A binder for the CARDB domain-containing protein from a Planctomycetales bacterium faces a mixed chemical problem. The site is built largely from strands and loops, where aromatic and aliphatic side chains lie beside charged groups and polar backbone. Covering the greasy parts is generally favorable, but any polar group that loses its water along the way needs a new partner. Here a helical minibinder of 74 residues is changed step by step, and each variant is compared with the working design, the best one so far. Every structure and every verdict on binding comes from computation, not measurement.

Target sequence: MVDGKGKTESKGPAQVELGEIICVPDSASMQATLTVRYTVTLVKTPGFEENIFSTHVYINDVDVGGGTSESTDATRADQVVVTYVWTGSVACGATYKIKAKALVTGPFYSDEVDKECGDC

Starting binder sequence: SFEALVARAEQAENMTIPELRVVLGELLASAIRLRRELRRKKGNALSATEIQRRIKILIKHAENAAELLEEREQ

Folding the sequences together gives this model.
Amino acid sequence: MVDGKGKTESKGPAQVELGEIICVPDSASMQATLTVRYTVTLVKTPGFEENIFSTHVYINDVDVGGGTSESTDATRADQVVVTYVWTGSVACGATYKIKAKALVTGPFYSDEVDKECGDC
Amino acid sequence: SFEALVARAEQAENMTIPELRVVLGELLASAIRLRRELRRKKGNALSATEIQRRIKILIKHAENAAELLEEREQ
């Protein structure tokens, strides 16, 4: 178990992982552009078809919607990895709790981190 | 039917854990069938817009059912 809240354990056919998170302050607007990348990994099992039905990004527990599919890596025999990107504006000078959540077959899969956005 | 499934899904808060698993499976299976129908476009009784609307509704109800399962299995 990781310290505090973190990932859902990867026990099922899928895993969500937060990847690159970039926060770029802009003093002119007094806002920061936050970019959140995350992956959904689907386990390939013969005769089993997995689907990603939805994803959601949460910033400080507020659902800000799902990102757009950026790429799919299906080169391995045992898995498919789909990368999503979400972009939006947030206030400068704060630390944000960021969670990505996906509905695959069954319950949700998720990952969560904190990200500091610098001062403007 | 779509209407019957949605009506059942609207009662999710009153369902047992096994019932939630069943309705979640049915919602997702229905969404998959509609996605396949949308891609093929052959002989569809429903417009693409109506199919897309139904898929969104099914996924929204599936998310609710999955959320309830997450809460109750903790």

The starting model meets the target with helices 2 and 3. Binder residues L28, I32, R35 and I59 gather around the target's F53, while the binder's E63 hydrogen-bonds to a target strand and its R36 and E70 form salt bridges.

Step 1 makes L24M and R35L in helix 2. L24 rests against the target's G106, and R35 lies on the target's F53 and hydrogen-bonds to its backbone. In the prediction, this variant looks like a worse binder than the working design. It has no reliable bound arrangement to inspect. A leucine side chain cannot replace arginine's hydrogen bond, which may matter, though the methionine could also contribute.

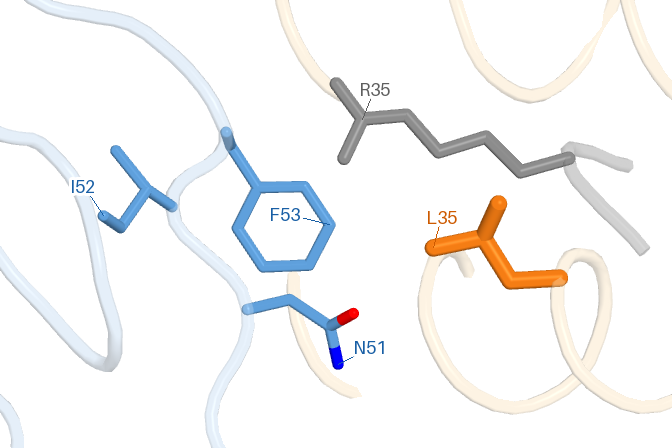
R35L near target N51, I52 and F53, with the old side chain in gray, the new one in orange and the target's residues in blue. The close-ups each come from a single predicted structure, whose polar contacts are dashed; some don't hold up in repeat predictions, and the text doesn't count them.

Step 2 tries E63V and E70Q in helix 3. E63 hydrogen-bonds to target S54 and H56 and leans on target H56 and F108, while E70 pairs with target K101. As I read the prediction, the pair is a loss for binding. The model cannot place the variant with confidence. Valine has no polar side-chain atoms and glutamine has no charge, so lost polar pairing is a plausible cause.

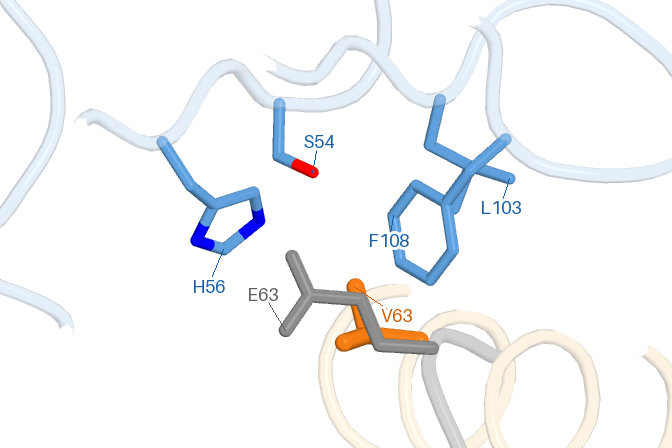
E63V beside target S54, H56, L103 and F108.

Step 3 is A66S alone, at a helix 3 alanine that touches target F108. Predicted affinity turns out about unchanged, and the substitution is not kept. The serine hydrogen-bonds to target K101, while the binder's E63 stops resting on target H56. A new hydrogen bond need not be a net gain, since both partners give up bonds to water to form it.

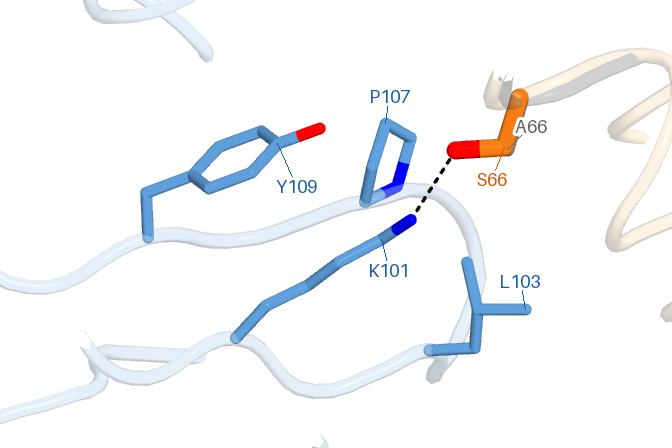
A66S with target K101, L103, P107 and Y109, the old binder overlaid on the new pose.

Step 4 combines R35G with A62I. R35 holds the backbone of target F53, and A62, in helix 3, only grazes target L103. These substitutions are predicted to make the binder looser than the working design. No convincing complex emerges. Glycine removes the arginine's contacts and tends to destabilize helices, and isoleucine may crowd the interface, but the effects cannot be separated.

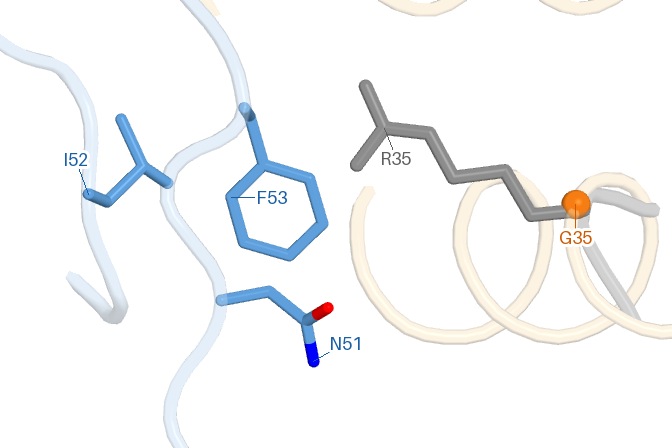
R35G near target N51, I52 and F53, the variant overlaid on the earlier design's pose.

Step 5 introduces A66H and E70L, replacing the alanine against target F108 and the glutamate paired with target K101. The modelled variant looks like a poorer binder than the working design. Its position on the target is uncertain. Histidine may need more room than the site offers, and leucine cannot keep the salt bridge.

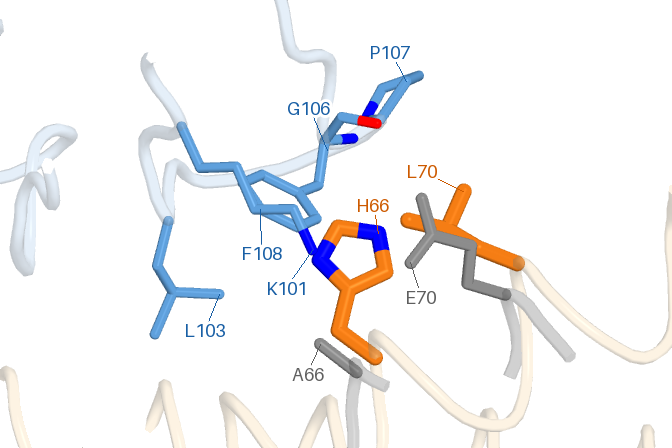
A66H and E70L with target K101, L103, G106, P107 and F108.

Step 6 makes R36I and E63Q. R36, in helix 2, forms a salt bridge with target E49, and E63 bonds to target S54 and H56. The way I see it, the computed result is a loss for binding. Again there is no trustworthy pose. Glutamine can still form hydrogen bonds, so the missing charge at either position may be what counts.

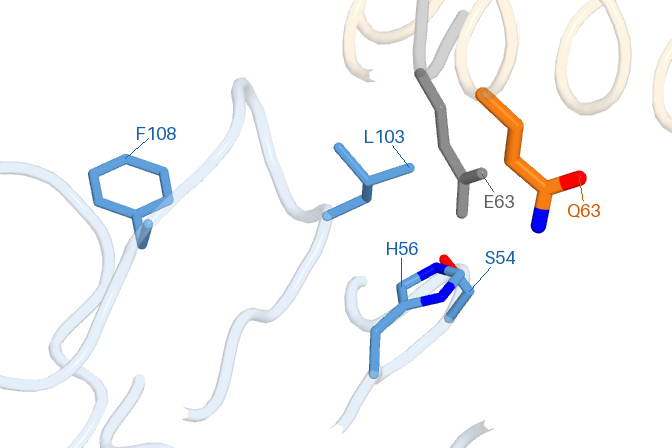
E63Q beside target S54, H56, L103 and F108.

Step 7 shortens two side chains with L28A and E70D. L28, in helix 2, lies across target F53, L103 and T105, and E70 reaches target K101. Computed affinity turns out lower, so the starting sequence remains the working design. The model settles on no clear docking. Alanine probably covers too little of the patch, and aspartate may fall short of the lysine.

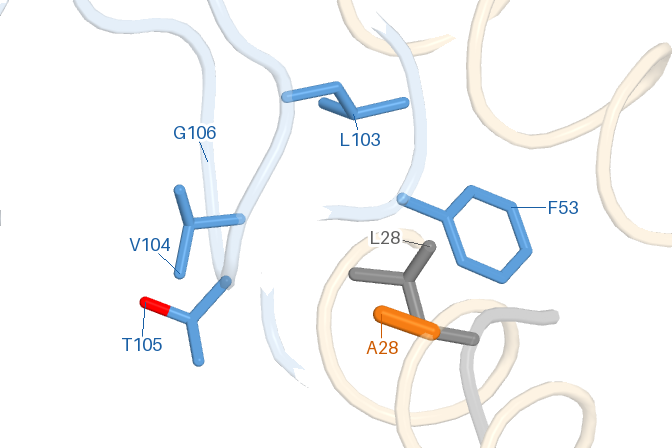
L28A with target F53, L103, V104, T105 and G106.

Step 8 pairs L28K with E63D, changing the leucine over target F53, L103 and T105 and the glutamate bonded to target S54 and H56. The pair likely makes the binder tighter, according to the prediction, and both substitutions enter the working design.

K28 still lies against target F53 and now hydrogen-bonds to the backbone of target V104 and T105. D63 keeps the bonds to target S54 and H56, while the binder's R35 no longer rests on the F53 side chain. Lysine plausibly suits this spot because its hydrocarbon stem can cover a ring while its amine reaches backbone carbonyls. The shorter acid may share the credit.

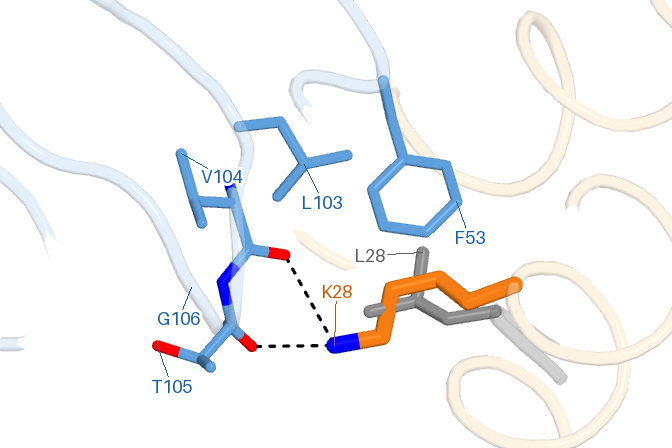
L28K with target F53, L103, V104, T105 and G106.

Step 9 makes R8K and I32T. R8, in helix 1, has no lasting contact with the target, whereas I32, in helix 2, now sits against target N51 and F53. The variant looks like a better binder in the prediction, and both substitutions are carried forward. K8 also stays clear of the target, and T32 only brushes target E50 and F53. The contacts do not readily explain the gain, although a smaller, more polar residue may suit these partly polar surroundings.

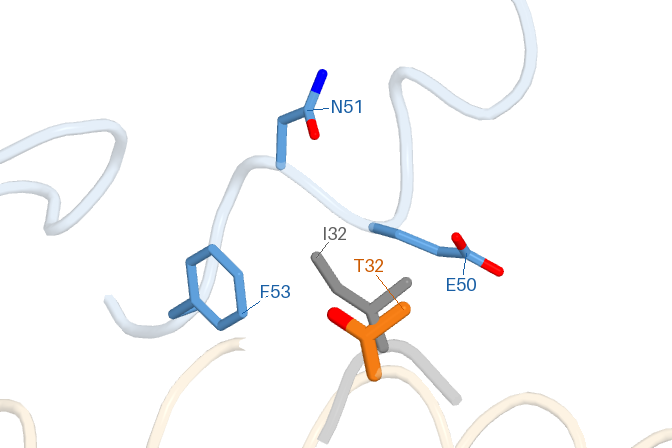
I32T near target E50, N51 and F53.

Step 10 is A31I, at a helix 2 alanine that makes no consistent contact with the target. I read this as a large predicted gain for binding, and I31 joins the working design.

The isoleucine presses against target F53. In helix 3, E67 gains contact with target P107 and a hydrogen bond to target Y109, while E70 lets go of that tyrosine and I59 eases away from target F53. Because the substitution comes alone, the gain belongs to it. The likely explanation is that the branched side chain fills space beside the ring and lets the neighboring helix settle differently.

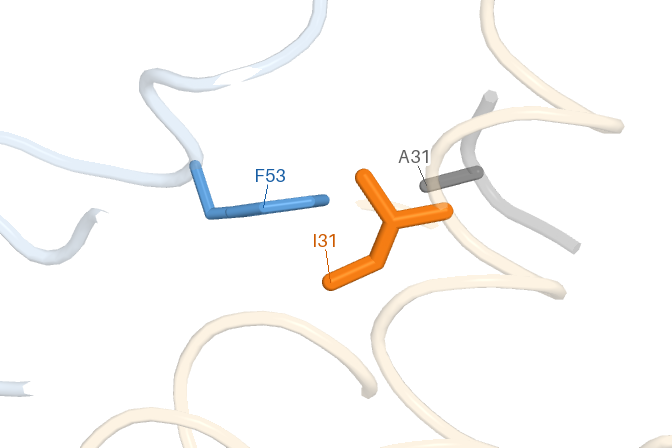
A31I beside target F53.

Step 11 tries L24F and K28I. L24 now barely reaches target T105, and K28 lies on target F53 while bonding to the backbone of target V104 and T105. Predicted affinity turns out far lower. The binder shifts, with its F24 against target L103 and G106 and its I28 against target F53. Several starting contacts return, but the lysine's backbone bonds are gone and the binder's E67 loses target P107 and Y109. The added hydrophobic contact apparently cannot pay for those losses.

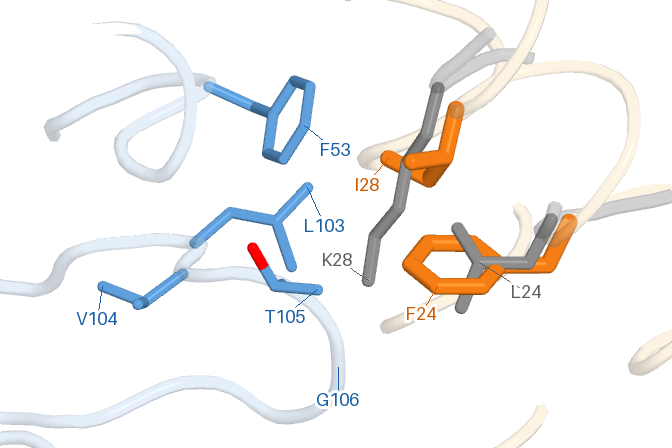
K28I and L24F with target F53, L103, V104, T105 and G106.

Step 12 makes A66I and E67D. A66 lightly touches target L103 and P107. E67 forms a salt bridge with target K101, rests on target P107 and hydrogen-bonds to target Y109. The pair is expected to make the binder much looser. I66 sits against target L103 and P107, and D67 keeps only the salt bridge, while the binder's E70 takes up target K101 and Y109. Aspartate may be too short to do all that glutamate does, or the isoleucine may push the helix out of place.

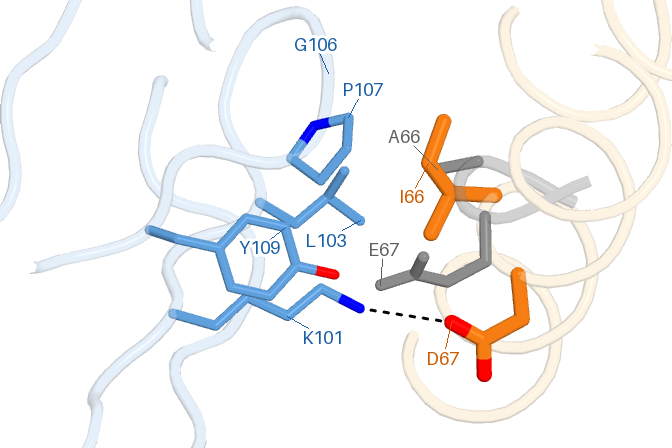
A66I and E67D with target K101, L103, G106, P107 and Y109.

Step 13 combines K28L with Q74A. K28 spans target F53 and the backbone of target V104 and T105, while Q74, at the binder's tail, has no stable target contact. The modelled variant looks like a far worse binder. L28 touches target F53 and T105 without the hydrogen bonds, and the binder's E67 again loses target P107 and Y109. Since A74 also stays off the target, the missing lysine is the likelier cause.

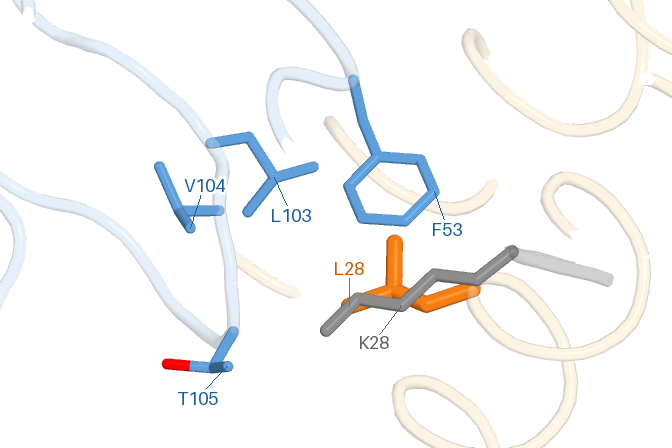
K28L near target F53, L103, V104 and T105.

Step 14 is E67W alone, replacing the glutamate that engages target K101, P107 and Y109. As I see the prediction, it is a heavy loss for binding. The tryptophan finds no steady partner on the target. This isolates position 67 and suggests that a large ring is no replacement for a flexible acid that can pair with both a lysine and a tyrosine hydroxyl.

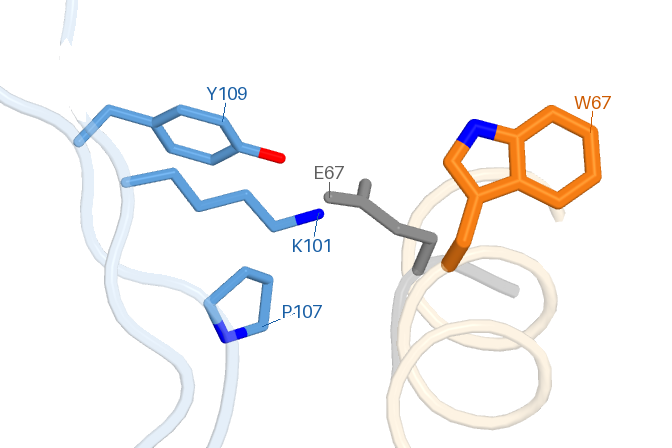
E67W with target K101, P107 and Y109.

Step 15 makes A66V and Q74H, at the alanine that skims target L103 and P107 and at the free tail. Modelled affinity turns out lower. V66 makes fuller contact with those target residues, and H74 stays unengaged. The binder's E70 gains target Y109, but its K28 loses the bond to target V104, and the salt bridges from binder R36 to target E50 and binder E67 to target K101 disappear. Extra bulk at position 66 seems to buy local contact at the expense of polar pairs elsewhere.

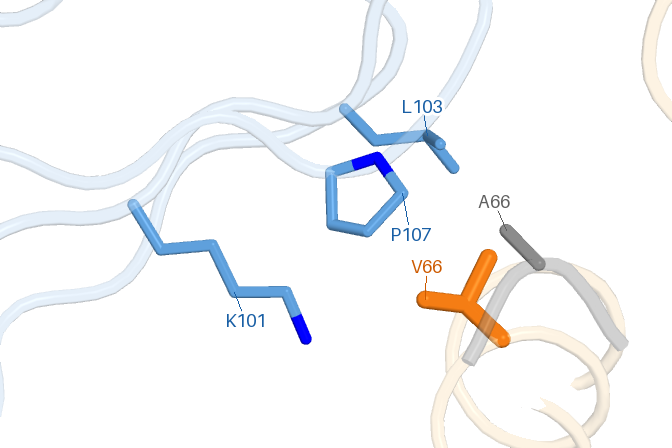
A66V beside target K101, L103 and P107.

Step 16 introduces I59R and E70Y in helix 3. I59 has only glancing contact with target F53 and S54, and E70 rests on target P107. By the prediction, these substitutions likely leave the binder far looser. R59 lies against target F53 and S54, and Y70 remains on target P107. The contacts do not account for so large a drop.

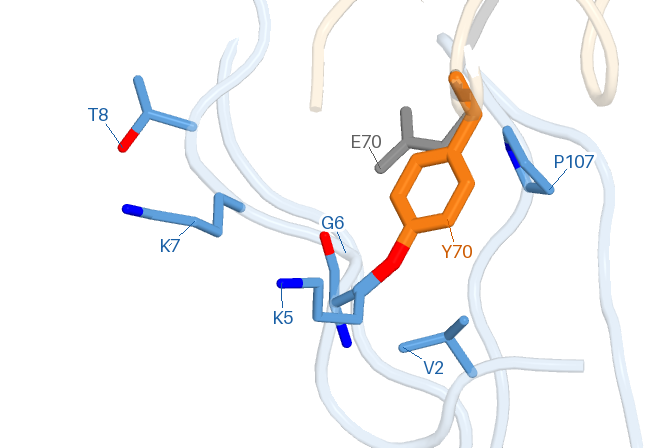
E70Y with target V2, K5, G6, K7, T8 and P107.

Step 17 restores two starting residues with T32I and D63E. T32 brushes target E50 and F53, and D63 bonds to target S54 and H56 while leaning on the histidine. The computed variant looks like a much worse binder. I32 sits against target N51 and F53, and E63 keeps the aspartate's contacts. However, the binder's E67 loses target P107 and Y109, and its E70 also leaves that proline. One or both larger side chains may hold helix 3 away from its favored position.

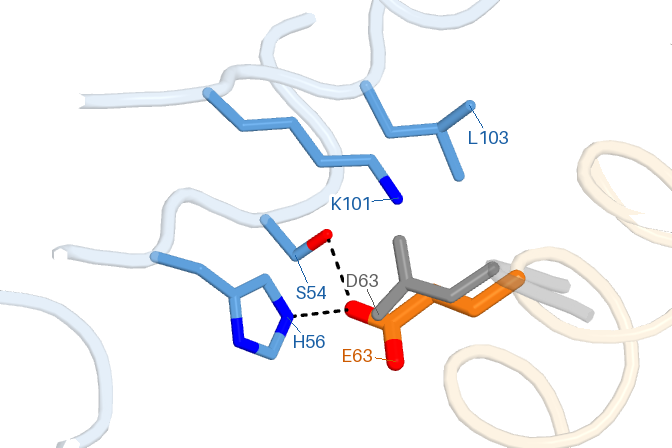
D63E near target S54, H56, K101 and L103.

Step 18 pairs R36Y with A66I. R36 forms a salt bridge with target E50, and A66 just reaches target L103 and P107. I take this to be a large predicted loss for binding. The model offers no dependable placement. Tyrosine cannot keep the salt bridge, and isoleucine may crowd position 66, so either could be responsible.

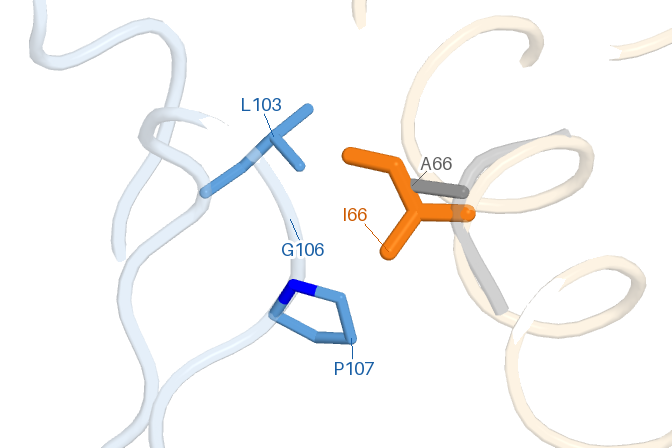
A66I with target L103, G106 and P107, the variant overlaid on the earlier design's pose.

Step 19 is K28F alone, replacing the lysine that covers target F53 and bonds to the backbone of target V104 and T105. Predicted affinity turns out far lower. F28 contacts target F53, L103 and T105 but cannot make the backbone bonds, and the binder's E67 loses target P107 and Y109. The same distant loss accompanies isoleucine and leucine at position 28, which suggests that the lysine helps to set the position of the whole binder.

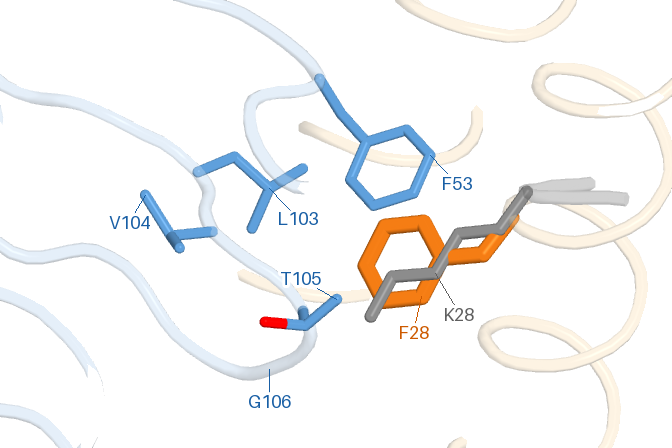
K28F with target F53, L103, V104, T105 and G106.

The best design overall is the one from step 10, carrying R8K, L28K, A31I, I32T and E63D. It is predicted to bind far better than the start, and its interface is modelled with confidence.

Final binder sequence: SFEALVAKAEQAENMTIPELRVVLGELKASITRLRRELRRKKGNALSATEIQRRIKILIKHADNAAELLEEREQ

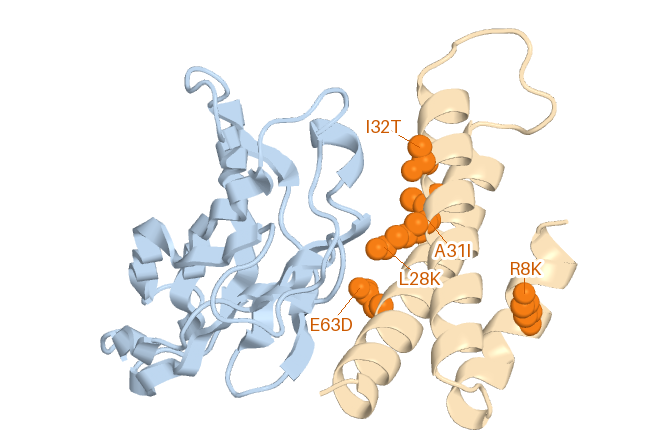
The whole final complex, with the target in pale blue, the binder in pale orange and the side chains that differ from the start as orange spheres.

On helix 2, the predictions favor hydrophobic cover for target F53 together with hydrogen bonds to the nearby backbone. Isoleucine at binder position 31 supplies the cover and is the clearest single gain. Lysine at 28 touches the same ring while bonding to target V104 and T105. The binder's R35 holds the backbone of target I52 and F53, its R36 pairs with target E50, and the small, polar T32 appears preferable to isoleucine, although these three positions are only ever changed alongside others.

On helix 3, the predictions favor acids of suitable length: aspartate at 63 for target S54 and H56, and glutamate at 67 for target K101, P107 and Y109. The binder's E70 adds contact with that proline. Position 66 seems best kept small, since serine is neutral in the starting design and every variant with a larger residue there fares worse, always in company with another substitution. Above all, the predictions argue against trading the binder's K28 or E67 for a bulky hydrophobic side chain, or adding local contact at the cost of the polar pairs that appear to align the two helices on the target.